Fitting a minibinder to leucine rich repeat containing 52

A shallow protein surface that mixes oily and polar groups poses a chemical problem: a binder must cover the nonpolar side chains while replacing any hydrogen bonds to water that it displaces. The site on leucine rich repeat containing 52, a protein of placental mammals, presented such a mixture across loops and a short helical stretch. All structures here were computed, and each change in binding was a model's prediction about the interface, not a measurement.

Target sequence: MSLTSAPGPGWLLFSFGMGLVSGSKCPHTCLCQTPEVICTGKQLAAYPPDIPLNTRRLYLDNNRITYLPAMNLGLLSDLVYLDCQNNLIREVMDYTFVGVFKLIYLDLSSNNLTLISPYSFSVLSNLVQLNISNNPHLSSLHKYTFANTSSLRYLDLRNTGLQILDHAAFHHLITLKTLYLSGNPWNCNCSLLDFSIYLIVSHLDQPGEGLTGS

Starting minibinder, 73 residues: SEERLRRILQFARDLFKALVERQKEKNGGKVSDDEIKEIAKKVNERVGGLLEDEDRPYTLSFNPETKDISISP

Predicted structure:
Amino acid sequence: MSLTSAPGPGWLLFSFGMGLVSGSKCPHTCLCQTPEVICTGKQLAAYPPDIPLNTRRLYLDNNRITYLPAMNLGLLSDLVYLDCQNNLIREVMDYTFVGVFKLIYLDLSSNNLTLISPYSFSVLSNLVQLNISNNPHLSSLHKYTFANTSSLRYLDLRNTGLQILDHAAFHHLITLKTLYLSGNPWNCNCSLLDFSIYLIVSHLDQPGEGLTGS
Amino acid sequence: SEERLRRILQFARDLFKALVERQKEKNGGKVSDDEIKEIAKKVNERVGGLLEDEDRPYTLSFNPETKDISISP
Repeated sequence: MSLTSAPGPGWLLFSFGMGLVSGSKCPHTCLCQTPEVICTGKQLAAYPPDIPLNTRRLYLDNNRITYLPAMNLGLLSDLVYLDCQNNLIREVMDYTFVGVFKLIYLDLSSNNLTLISPYSFSVLSNLVQLNISNNPHLSSLHKYTFANTSSLRYLDLRNTGLQILDHAAFHHLITLKTLYLSGNPWNCNCSLLDFSIYLIVSHLDQPGEGLTGS
Repeated sequence: SEERLRRILQFARDLFKALVERQKEKNGGKVSDDEIKEIAKKVNERVGGLLEDEDRPYTLSFNPETKDISISP
């Protein structure tokens, strides 16, 4: 009497081969490990075609992408994690993220952002963490930028071109726990004073230099 | 690809909803039927390119009575 063992080596190789050719679309430059798609450091000049529609985590970091196509990105309606750090993205247009309403984590740090349109994040009510740090030419944020990001807990604005904070952009973010502000050319004025009062009243964590940095 | 078409339809509906809500915010809580028709036109213009990539022609249509968007061959 003996127990039946697992299939032999030939079975394992056949199973891997069948899985690899099962017809799942994947950009040839990326590694698709459902539910993740990893395109880190692939010198991509554009958002890759053929990303599996059931992707939940998309890593586009460390490429040369200049633009996020809302219509293609919006087909990834299961997406919860998007890493676009270290690219060449110049602007985020209104409703860029419309179809990705489940997004919890968004990293746009270390890009060439000069503009975030007022409704860019308007559908991201589940967003918990937003990183737009290291965008030195991003000189302003509209008061509507965070109007609907009501779940936001972590916001990183370090090393941007921001000189003025409009308290109206932040006062409704009752879930906000941490706000990184250092490394910006802050201008001392009435708007900054109002925001400083907001920070004191809200007891937000400001790791690093905060508003005292230059 | 039926899954791709389903996601295109859902994207069009989500975009339509987002644009209607934005217009309501501008207007203090109301949106006119003419504004809704203009929004539906903008959604059709933005999404139409995705449908041109399909094997056969599909169109987006807007029903003004139900205020719903559908795809048809």

The binder initially lay against the target mainly through its first helix. Near one end, Arg4, Arg7 and Ile8 met the region around target Leu53 and Leu75. Binder Phe11 occupied the middle, while Leu15, Ala18, Leu19 and Arg22 gathered around target Tyr95. Leu50, on the second helix, touched target Met71. Each variant was built on, and compared with, the best design so far, called the incumbent.

Arg22→Lys + Leu50→Tyr was predicted to be tolerated. In the first helix, Lys22 gave up arginine's contact with target Tyr95, kept target Tyr119 and formed a salt bridge to target Asp94. Tyr50 still rested on target Met71 and added a hydrogen bond to target Asn72, while binder Ile8 lost target Leu75. The new polar contacts may simply have offset the lost packing, and the starting design remained the incumbent.

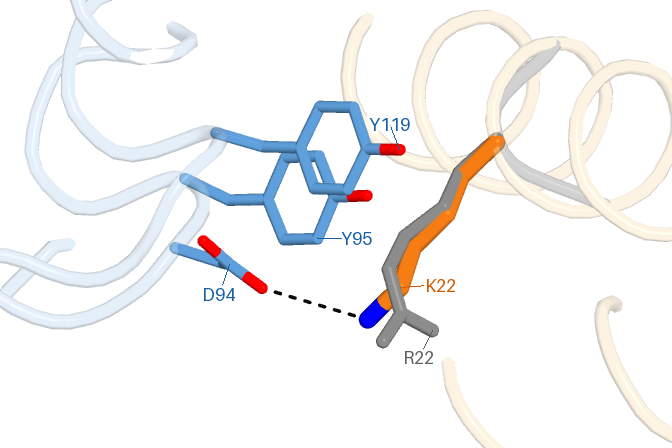
Arg22→Lys near target Asp94, Tyr95 and Tyr119, with the old binder laid onto the new pose, the old side chain gray, the new one orange and target residues blue. The close-ups each come from a single predicted structure, whose polar contacts are dashed; the text goes by what most predictions agree on, which may be fewer bonds.

Arg4→Ala brought a predicted loss. Arginine had lain against target Leu53, and with alanine the binder could not be placed reliably. A methyl group offers neither arginine's reach nor its charge, and either might have mattered.

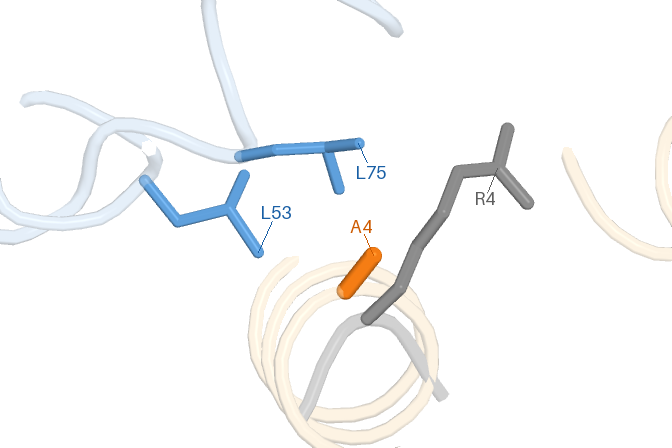
Arg4→Ala overlaid on the earlier pose, beside target Leu53 and Leu75.

Glu3→His + Arg22→Asp was predicted to be damaging and left the binding arrangement uncertain. Glu3 had only grazed target Leu53, whereas Arg22 had contacted target Tyr95 and Tyr119. A short, negative aspartate near target Asp94 was a plausible cause, though the two mutations were not separated.

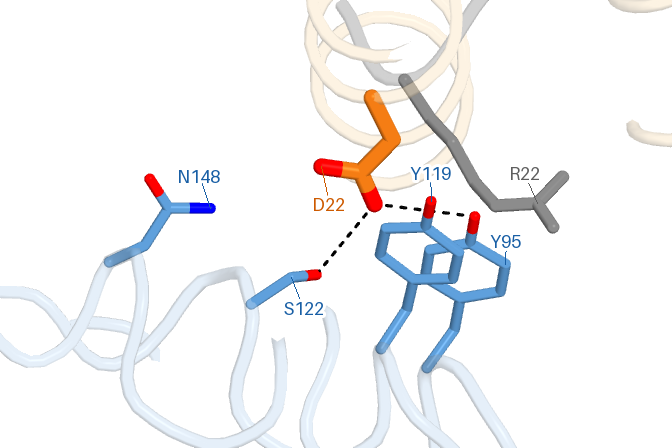
Arg22→Asp with target Tyr95, Tyr119, Ser122 and Asn148.

With Arg7→Met + Leu50→Phe came a large predicted loss and no dependable pose. Arg7 had packed against target Leu53 and Leu75 and hydrogen-bonded to their backbones, while also forming a hydrogen bond to target Ser77 and a salt bridge to target Asp78. Methionine could preserve some packing but not that polar network. This seemed the likelier explanation, since an aromatic ring at 50 had been accepted earlier, but Phe50 could not be cleared.

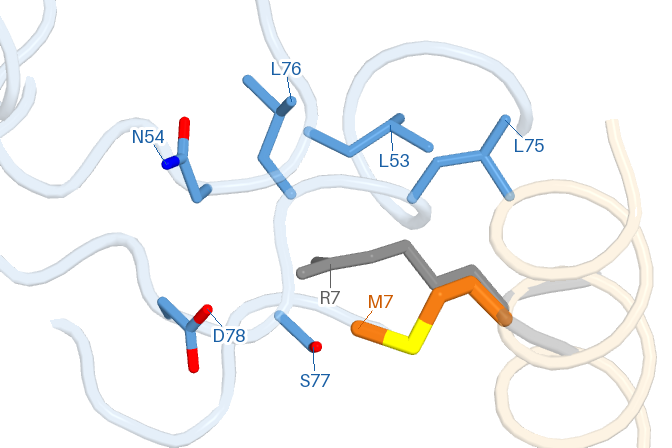
Arg7→Met overlaid on the earlier pose, among target Leu53, Leu75, Ser77 and Asp78.

Phe11→Tyr was predicted to be advantageous and became the incumbent. The ring stayed against target Met71, Gly74 and Val98 but no longer touched Ala70. Glycine's lack of a side chain can leave room for a flat ring to lie close to a helix. No hydrogen bond to the target appeared for the added hydroxyl, so the contacts did not explain the gain.

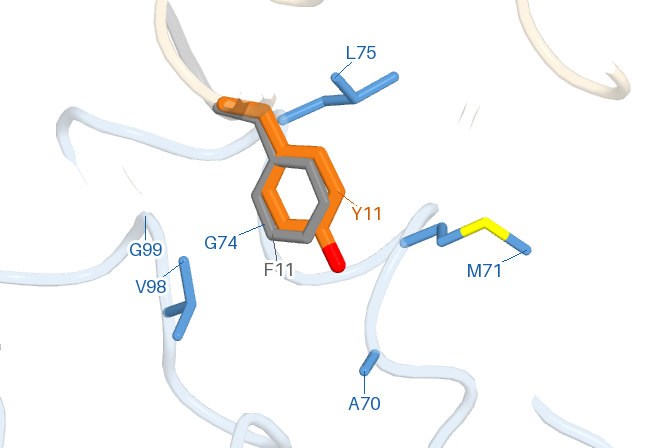
Phe11→Tyr beside target Ala70, Met71, Gly74 and Val98.

Tyr11→His produced a large predicted loss, with no convincing placement of the binder. Histidine is also aromatic, but its smaller, more polar ring was probably a poor cover for the surface formed by target Met71, Gly74 and Val98.

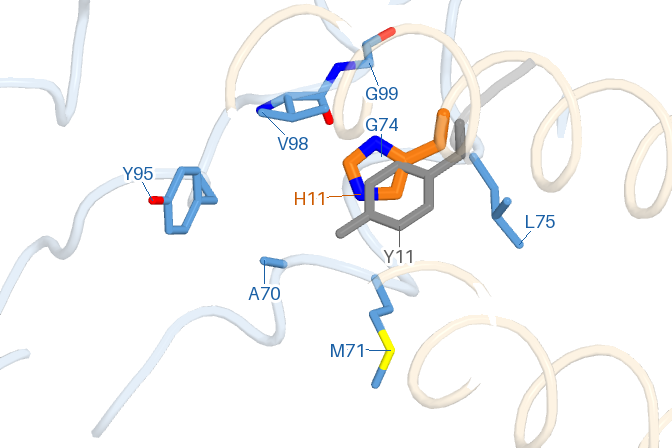
Tyr11→His overlaid on the earlier pose, near target Met71, Gly74 and Val98.

Val47→Ile + Leu50→Met, both in the second helix, made no appreciable predicted difference and was not kept. Residue 47 still only brushed target Met71, and Met50 covered target Met71 and Leu75 as leucine had, consistent with a conservative hydrophobic exchange. Binder Arg4 lost its contact with target Leu53 without evident net cost.

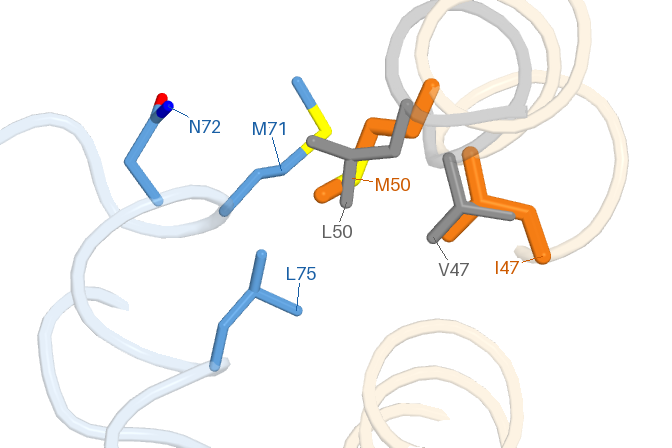
Val47→Ile + Leu50→Met near target Met71, Asn72 and Leu75.

Ala18→Ile gave a predicted gain and was carried forward. In the incumbent, this first-helix alanine had scarcely reached target Val98, whereas isoleucine contacted target Tyr95, Val98, Phe101 and Val123. The branched side chain apparently filled unused space on a hydrophobic patch. The gain came despite losing the salt bridge from binder Arg22 to target Asp94 and the contact between binder Arg46 and target Tyr95, both present in the previous incumbent.

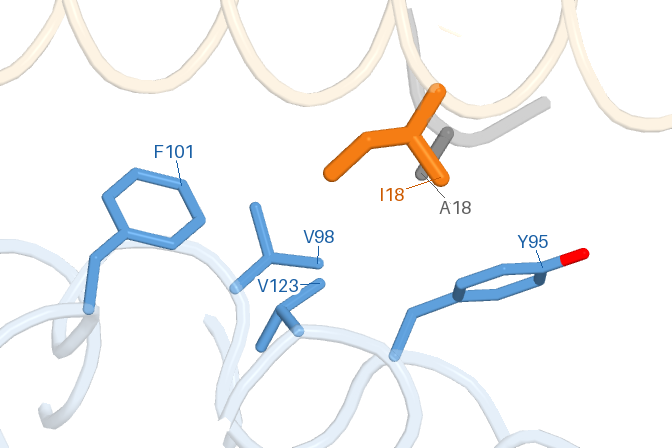
Ala18→Ile among target Tyr95, Val98, Phe101 and Val123.

Tyr11→Glu was predicted to be severely damaging, and the pose became unreliable. It replaced the ring on target Met71, Gly74 and Val98 with a carboxylate, which would be costly to strip of water against such nonpolar neighbors.

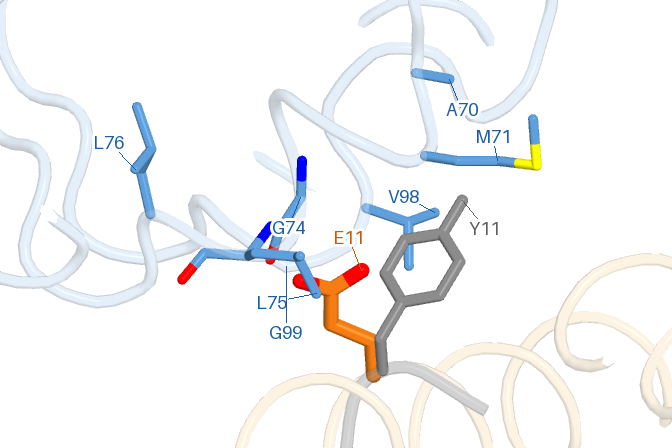
Tyr11→Glu overlaid on the earlier pose, facing target Met71, Gly74 and Val98.

Gly49→Thr + Asp55→Pro yielded a large predicted gain and became the incumbent. Neither original residue had held a steady contact with the target. Afterward, Thr49 in the second helix just brushed target Met71, and Pro55 in a loop still had no consistent partner, so contacts explained little. Replacing glycine and introducing proline both restrict backbone freedom and might have steadied the binder's fold, but neither mutation could be credited alone.

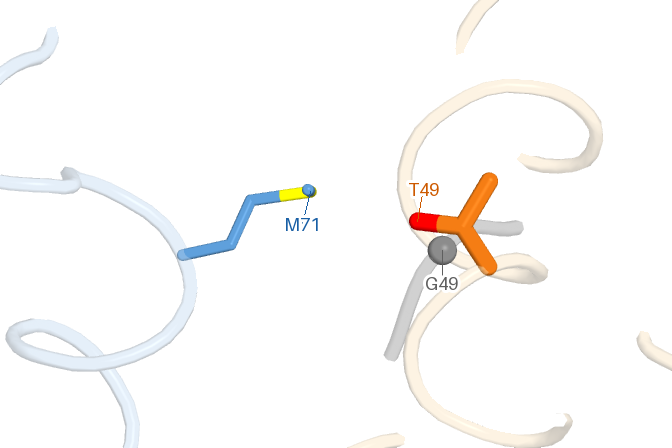
Gly49→Thr beside target Met71.

For Glu3→Lys + Thr49→Glu, the result was a predicted loss. Lys3 packed against target Leu53, which glutamate had only skimmed, and binder Arg7 gained packing against target Ser77. Glu49, like threonine, remained at the fringe of target Met71. The contacts did not account for the loss, and showed that touching more of the target need not improve a design.

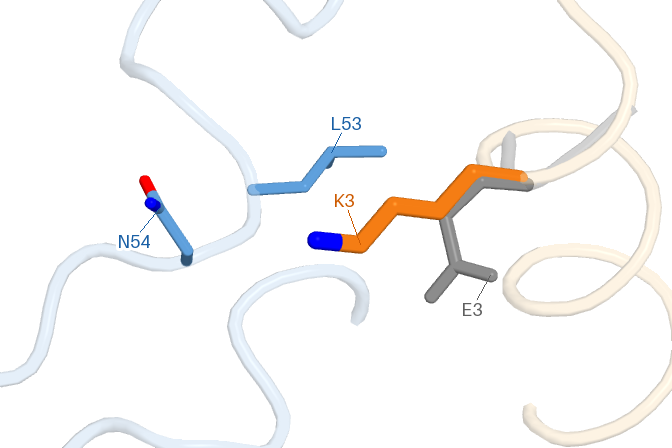
Glu3→Lys near target Leu53 and Asn54, with the old binder laid onto the new pose.

Ile8→Lys + Tyr11→Ser was predicted to be strongly damaging, leaving no trustworthy pose. Ile8 had covered target Leu75, and Tyr11 the adjoining Met71, Gly74 and Val98. A charge at one position and a small polar group at the other probably disrupted this continuous nonpolar contact, although their shares were unknown.

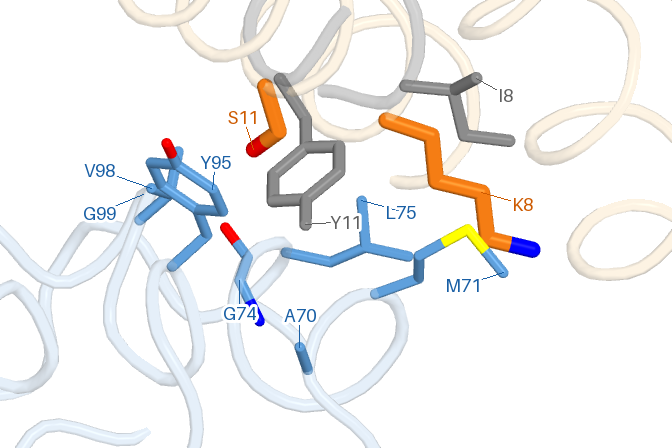
Ile8→Lys + Tyr11→Ser overlaid on the earlier pose, near target Met71, Gly74, Leu75 and Val98.

Arg4→Phe led to a large predicted loss. The ring settled against target Leu75 instead of Leu53, and binder Arg46 lost target Met71. Together with the alanine result, this suggested that arginine's flexible reach or charge suited the position better than a purely hydrophobic group, even with leucines nearby.

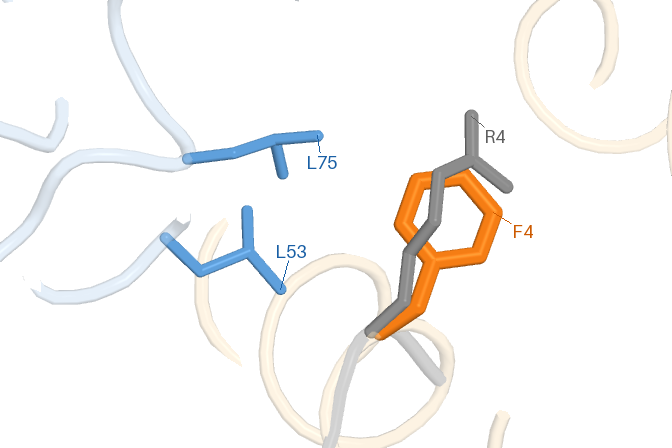
Arg4→Phe beside target Leu53 and Leu75.

Leu19→Ala was predicted to be tolerated, and the incumbent stood. Packing against target Tyr95 dwindled to a light touch. Binder Leu15 and Ile18 also lay against that ring in the incumbent, which may have made the leucine dispensable.

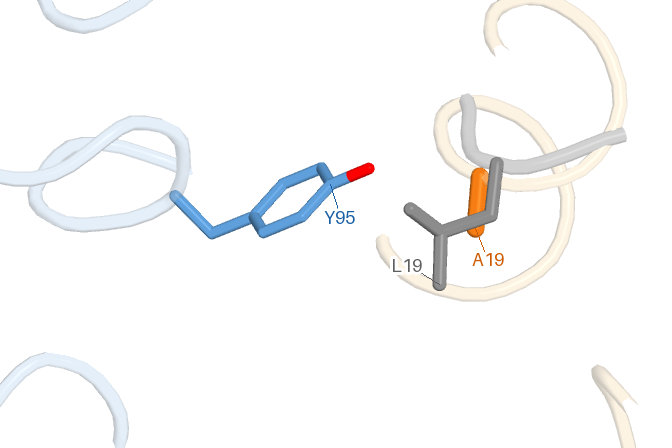
Leu19→Ala beside target Tyr95.

Tyr11→Phe, which restored the original residue, caused a large predicted loss. Phenylalanine kept target Met71, Gly74 and Val98 and regained Ala70, but binder Leu15, Ile18 and Leu19 all lost their packing against target Tyr95. The hydroxyl may therefore have influenced how the whole helix sat, with effects one or two turns away.

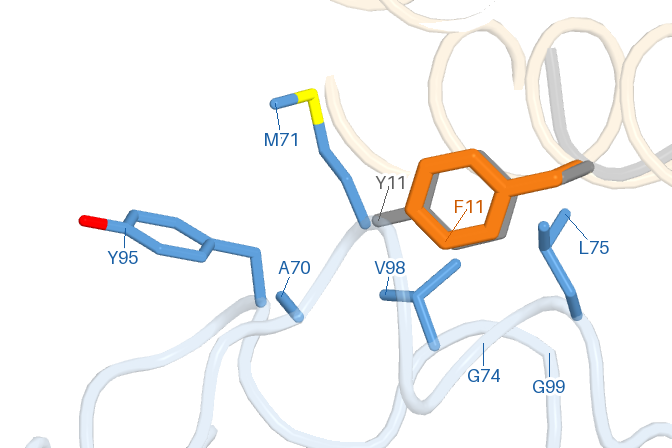
Tyr11→Phe with target Ala70, Met71, Gly74, Tyr95 and Val98.

Tyr11→Thr + Ile18→Asp was predicted to be highly damaging, and no clear pose emerged. Threonine removed the ring from target Met71, Gly74 and Val98, while aspartate placed a charge where isoleucine had met target Tyr95, Val98 and Phe101. Either mutation could have been sufficient.

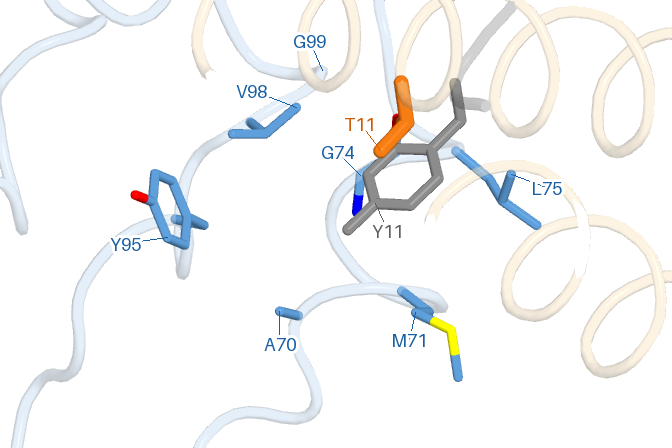
Tyr11→Thr overlaid on the earlier pose, near target Met71, Gly74 and Val98.

The best design overall carried Phe11→Tyr + Ala18→Ile + Gly49→Thr + Asp55→Pro. It showed a large predicted gain over the start, with a confidently modelled interface.

Final sequence: SEERLRRILQYARDLFKILVERQKEKNGGKVSDDEIKEIAKKVNERVGTLLEDEPRPYTLSFNPETKDISISP

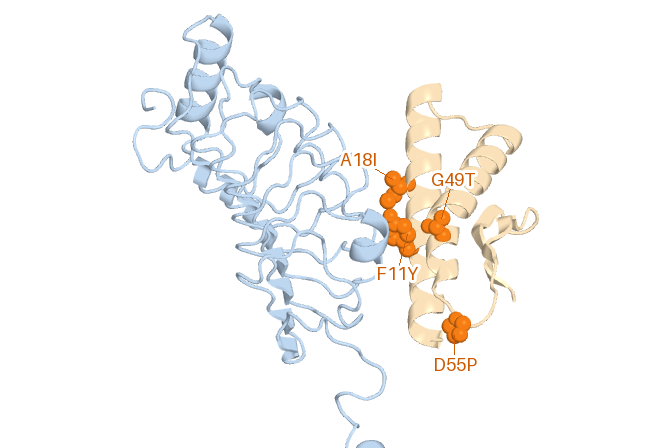
The final complex, with the target pale blue, the binder pale orange and side chains that differ from the start as orange spheres.

For this target, the predictions favored a helix with a nonpolar face and arginines near one end. Binder position 11 needed tyrosine over target Met71, Gly74 and Val98, since even phenylalanine fared worse. Position 18 favored isoleucine over alanine against target Tyr95, Val98 and Phe101. Arginine was preferred at 4, beside target Leu53, and probably at 7, where it joined the target backbone, Ser77 and Asp78. Binder Ile8 and Leu15 completed the hydrophobic face, though neither was tested alone. Away from the main contacts, Thr49 and Pro55 were favored as a pair.

There was more latitude at binder position 19, which accepted alanine, and in paired mutations that put lysine at 22, isoleucine at 47, or methionine or tyrosine at 50. The predictions argued against small or charged residues at 11, and against alanine or phenylalanine at 4. Less certainly, because the evidence came from pairs, they discouraged removing Arg7, placing a charge at 8 or 18, or putting an acid at 22.